Researcher: The target is the lasso peptide biosynthesis B2 protein from Actinomycetes: MPVLPDHDVRVSTPQWVLTAVAVVVARRLVRRTPQELCRLLTRVRGDAPLATYAEAKRARDTVLAVSTRCCGRNACLLRSVATVLVCRMNGSWPTWCTGVLSAPPFVAHAWVEAEGSAVDEFADGTTYSRICSV

The starting design is an 86-residue minibinder: MKKKKYTKEQKAAMAMFEFDGNEDDNGFKKYARKAIKENLGEEALKIRDELVDIYKKDPEKGLKKLKENGITSLDSFVDYLEEKSQ

The predicted pose of the binder on its target:
Amino acid sequence: MPVLPDHDVRVSTPQWVLTAVAVVVARRLVRRTPQELCRLLTRVRGDAPLATYAEAKRARDTVLAVSTRCCGRNACLLRSVATVLVCRMNGSWPTWCTGVLSAPPFVAHAWVEAEGSAVDEFADGTTYSRICSV
Amino acid sequence: MKKKKYTKEQKAAMAMFEFDGNEDDNGFKKYARKAIKENLGEEALKIRDELVDIYKKDPEKGLKKLKENGITSLDSFVDYLEEKSQ
């Protein structure tokens, strides 16, 4: 099932370009394992301040508005990595997370969190066993 | 949990069954297969791949197969792979 932004997102030309670049970079990074990604993203994060929920959600919505590839059911790695890169380029960092659903069919997933909440992911009751987070 | 020789991260990696992402360039797939091969061996990897193939072709049948074999948790899946690969 495709993932879409919650509402009509307006993207300025500078933000569109920034986001398009982020998606291009993310496409190369997602060939890495989650462990390798965590190490790389730790370096990218540097000393960036933590993103607010609003900042992370806007970044995620912008990624979905700019890139149809990131809207795919099978695009969680690409979508999540692009989202943190957009946040970083705008001066903040959410938490990038990976995990596996603890029950069959044990779905692997990647998402972003801000202010202690997963951004537009999981109804309450979804249980993921964490692999790593940055 | 039951097994002290694997960390929670190792069990999570080995138990990844359904992937969200491109099958050909999916880092989750690489990680899961590497974790199983390194910790349980090639036979376990073959068994896991067979179950994944069943699930991909017919998700209802795949889930039934998992349930029939007592695979209800990360621990039980790892136990299953270890037991069947001996």

Where do they meet?

Modeller: A short binder strand pairs with the target's backbone around A108. On one side, the binder's M16, F17, I71, L74 and F77 cover a hydrophobic patch around the target's V100 and F106. On the other, binder F28 and Y31 rest against target P34. All structures and outcomes here are computed, with nothing measured in an assay.

Researcher: What does S73→I do to the starting design?

Modeller: The mutant is predicted to bind much worse. S73, in a binder loop, only grazes target S102 and F106, and with isoleucine there is no reliable model of the complex. The spot may lack room for a branched side chain.

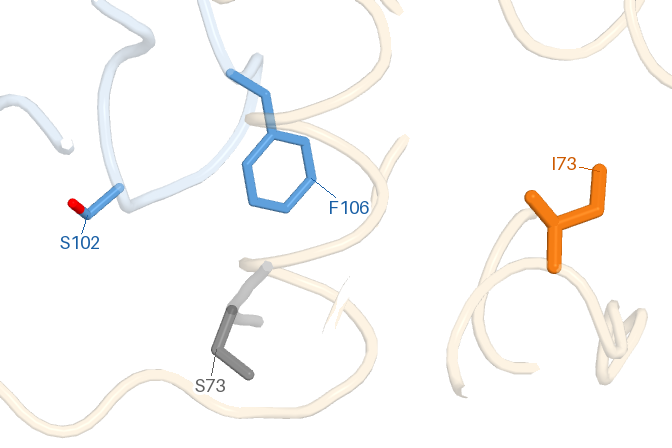
S73→I overlaid on the earlier pose beside target S102 and F106, with the old side chain gray, the new one orange and target residues blue. These views use one predicted model apiece and draw its polar contacts as dashes; the discussion ignores those that don't recur across predictions.

Researcher: And F17→L, E18→R and L74→M together?

Modeller: They are predicted to be neutral, so the starting design remains the incumbent. L17 loses packing against target P105 but keeps the backbone hydrogen bond to F106. R18 still pairs with target A108, and M74 keeps leucine's contacts while reaching target S129. Backbone pairing and hydrophobic cover largely survive, which may explain the tolerance.

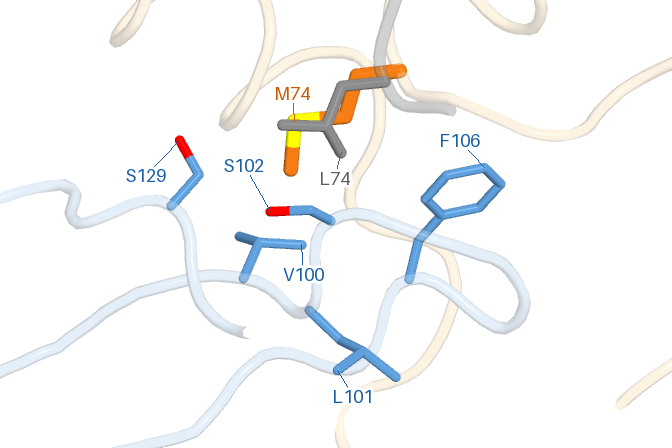
L74→M with target V100, S102, F106 and S129.

Researcher: What about M16→W, F17→V and S73→Y?

Modeller: Predicted affinity is lower. In the loop before the binder's strand, W16 loses methionine's contact with target I131, while V17 and Y73 keep their predecessors' contacts. Binder D20 gains a salt bridge to target R73, apparently without compensating. No single change can be blamed.

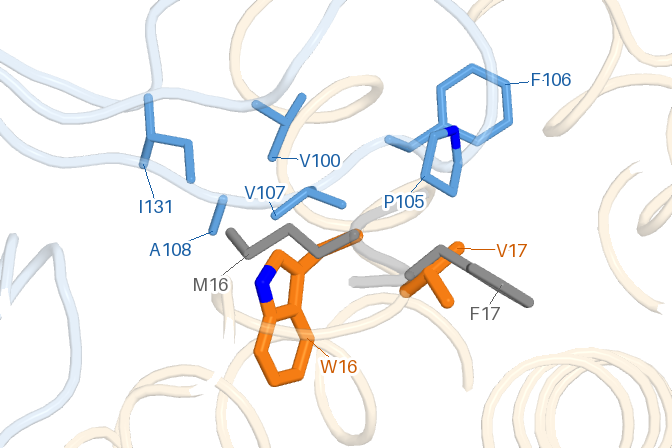
M16→W and F17→V with target V100, P105, F106 and I131.

Researcher: How do F17→D and D20→N fare?

Modeller: The calculation disfavors them. D17 gives up both the packing on target P105 and F106 and the backbone bond, while N20 loses the hydrogen bond to target H109. Binder E18 also unpairs from target A108. A charge beside the hydrophobic patch plausibly unsettles the strand.

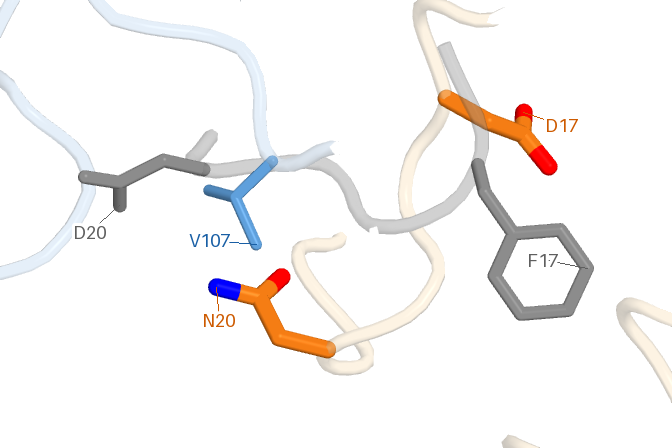
F17→D and D20→N near target V107, with the old binder overlaid on the new pose.

Researcher: And F28→D?

Modeller: It is predicted to be deleterious. From the binder's second helix, F28 nestles against target P34, L77 and T98, whereas aspartate makes no lasting contact. This largely nonpolar surface probably suits a ring better than a carboxylate.

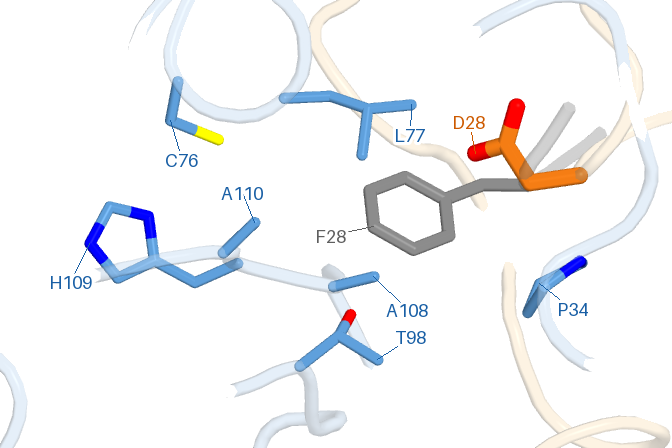
F28→D with target P34, L77 and T98.

Researcher: What happens with M16→I and E23→Q?

Modeller: This mutant is predicted to bind better and becomes the incumbent. I16 touches target V100, A108 and I131, just as methionine does, and neither residue at loop position 23 has a steady partner. The contacts leave the gain unexplained, though a less flexible side chain or one fewer negative charge could help.

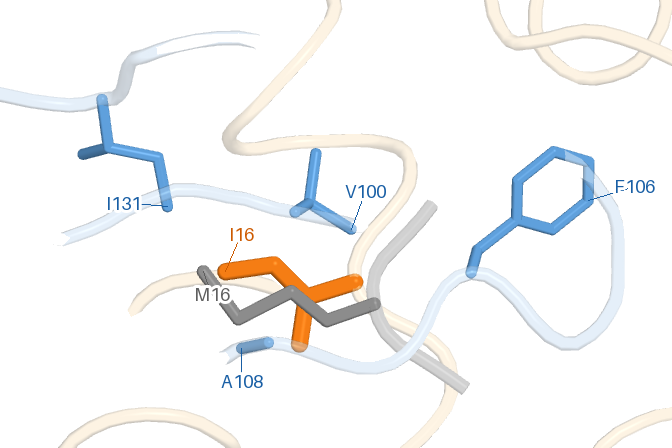
M16→I with target V100, A108 and I131.

Researcher: And D20→E, D25→R and K64→E?

Modeller: Predicted affinity is higher, and all three carry forward. In the incumbent, D20 makes a backbone bond to target A108, while the longer E20 lies against target C76 and hydrogen-bonds to H109. Extra reach may help. Binder positions 25 and 64 have no steady contact before or after, but could still contribute.

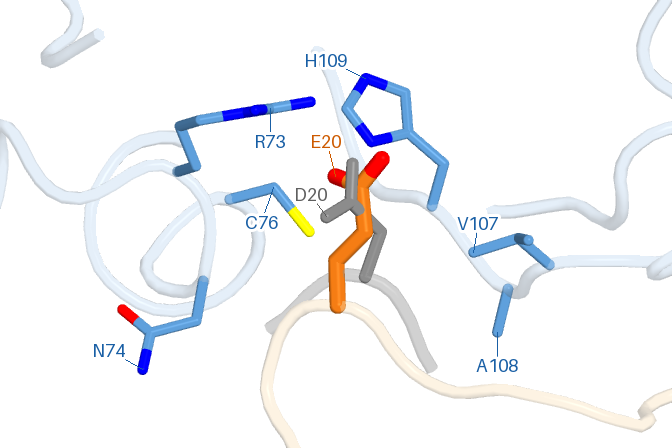
D20→E with target C76, A108 and H109.

Researcher: What do N26→Y and S73→F give?

Modeller: They are strongly disfavored by the calculation. N26 only brushes target R31, as S73 does target S102 and F106, and the mutant cannot be placed with confidence. Either new ring might crowd the interface.

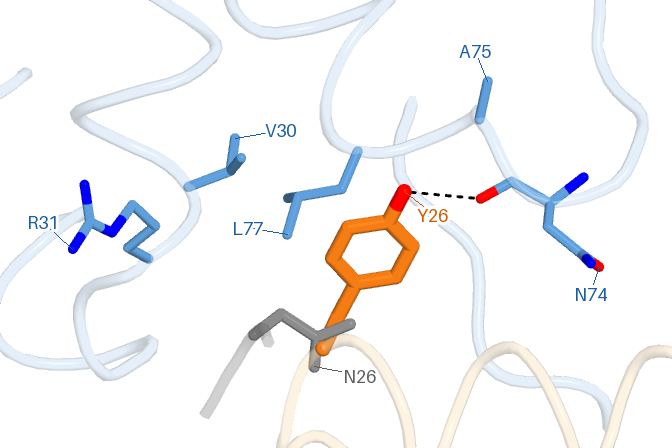
N26→Y with target R31, N74 and L77.

Researcher: And A35→Q?

Modeller: It is predicted to be beneficial and is kept. Neither side chain at this second-helix position holds onto the target. Elsewhere, binder A15, F19 and L66 gain packing against target F106, H109 and P104, respectively, so the effect seems indirect.

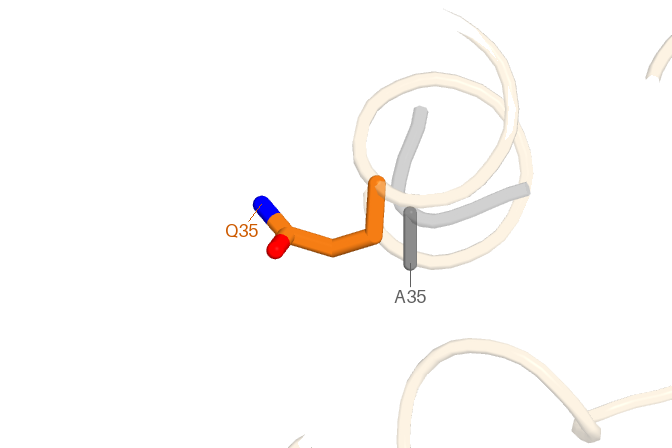
A35→Q, with no target residue close enough to draw.

Researcher: What about A12→I, R25→D and L74→I?

Modeller: Predicted affinity is far lower. I12, in the first helix, trades target I131 for V100, while I74, in the fifth, loses V100. Binder I16 also comes off target I131. D25 removes a positive charge near target R31, but any relief may be outweighed by the disturbed packing.

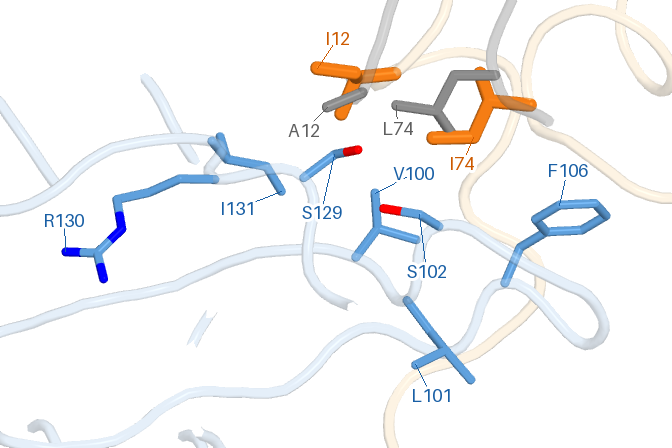
A12→I and L74→I with target V100, F106, S129 and I131.

Researcher: And A15→W with Q23→R?

Modeller: That pair is predicted to be highly deleterious. In the incumbent, A15 sits against target F106, and Q23 now hydrogen-bonds to the backbone of target N74. W15 makes only glancing contact despite its size, and R23 loses the bond and approaches target R31. Poor fit and charge repulsion are both plausible.

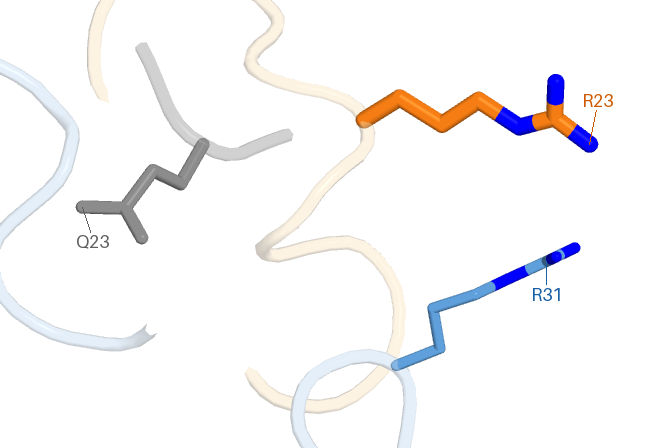
Q23→R near target R31, with the old binder overlaid on the new pose.

Researcher: How does Y31→Q do?

Modeller: It is predicted to bind worse. The tyrosine lies across target T33, P34 and Q35. Glutamine adds a hydrogen bond to T33 but loses target Q35, suggesting that the ring's broad cover matters more than that bond.

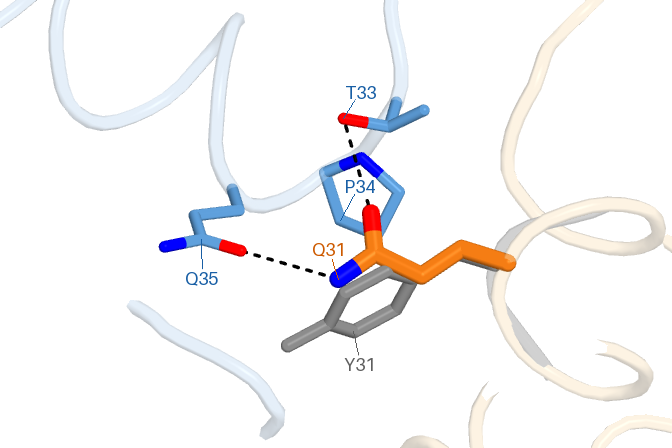
Y31→Q with target T33, P34 and Q35.

Researcher: What if A12→I and R25→D come with L74→T?

Modeller: The calculation strongly disfavors this too. Of leucine's target partners, V100, S102 and F106, the smaller, polar T74 keeps only F106. Binder positions 12 and 16 again lose target I131. Since both versions share two changes, position 74 is not isolated as the cause.

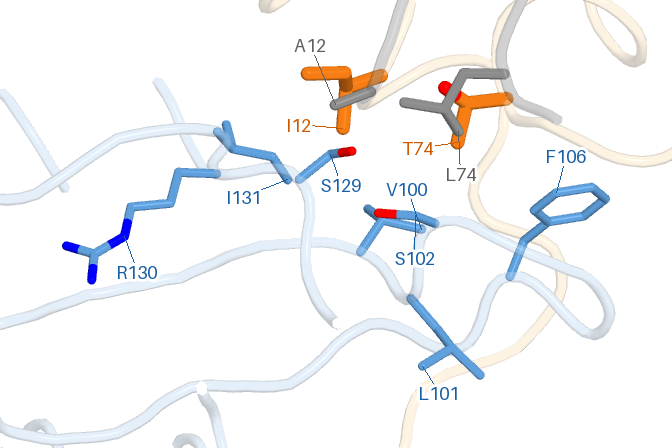
A12→I and L74→T with target V100, S102, F106 and I131.

Researcher: And F17→I alone?

Modeller: Predicted affinity is lower. Isoleucine retains both the packing and the backbone bond with target F106, so these contacts offer no clear reason. Branching next to the backbone may fit this loop less well.

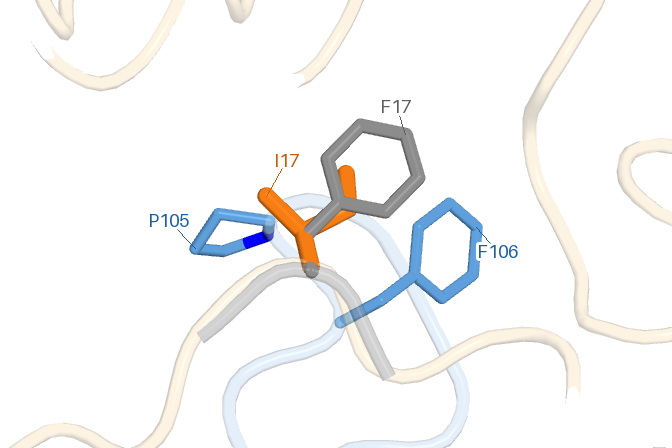
F17→I with target P105 and F106.

Researcher: What about E18→L and N26→D?

Modeller: The calculation favors them, and both join the incumbent. L18 keeps the backbone bond to target A108 but loses packing on V107. D26 leaves target L77, where binder R25 takes over. The contacts do not readily explain the gain, although leucine may suit the strand better.

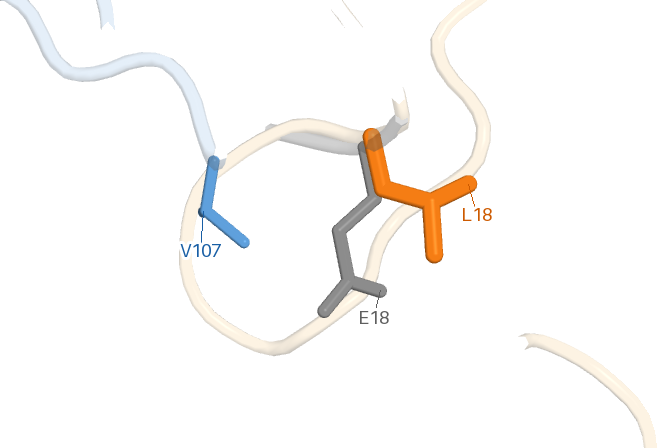
E18→L beside target V107.

Researcher: And S73→Q?

Modeller: It is predicted to bind far worse. Serine skims target S102, P104 and F106, and glutamine leaves no dependable pose. Because glutamine is also polar, size looks a likelier problem than hydrophobicity.

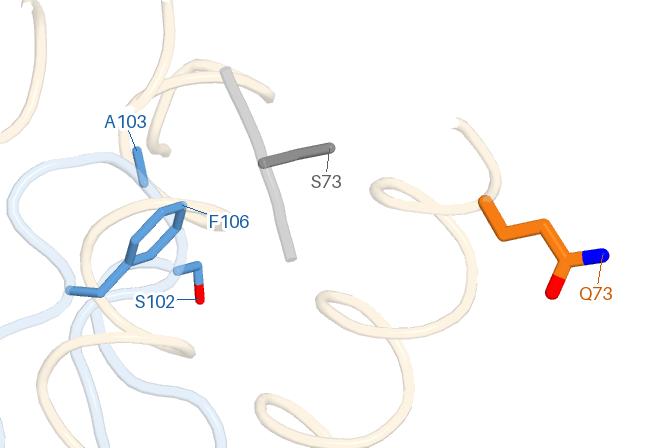
S73→Q overlaid on the earlier pose beside target S102, A103 and F106.

Researcher: Which design comes out best overall?

Modeller: The one carrying M16→I, E18→L, D20→E, E23→Q, D25→R, N26→D, A35→Q and K64→E. Its interface is modelled with confidence, and it is predicted to bind far better than the start: MKKKKYTKEQKAAMAIFLFEGNQDRDGFKKYARKQIKENLGEEALKIRDELVDIYKKDPEKGLEKLKENGITSLDSFVDYLEEKSQ

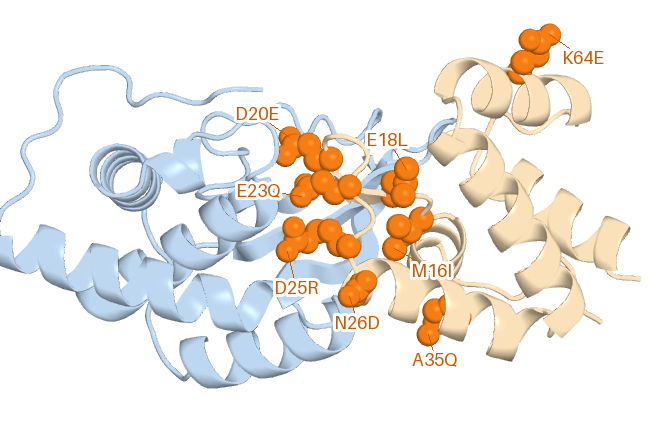
The final complex, with the target pale blue, the binder pale orange and side chains that differ from the start as orange spheres.

Researcher: So what does this target want from a binder?

Modeller: The predictions favor backbone pairing from binder positions 17 to 20 onto target F106 and A108, flanked by hydrophobic packing. On one side, binder I16 covers target V100 and I131, while F17 and L74 meet target F106, with leucine and methionine, respectively, tolerated there in one combination. On the other, aromatic F28 and Y31 cover the surface around target P34. Glutamate at binder position 20 and glutamine at 23 are favored near target C76 and N74, though each arrives with other changes.

The predictions also favor keeping the small serine at binder position 73, since every mutant with something larger fares worse. They argue against aspartate at 28, glutamine at 31 and isoleucine at 17. Less certainly, because the changes come in groups, they disfavor bulk at 12 and 15, tryptophan at 16, arginine at 23, and isoleucine or threonine at 74.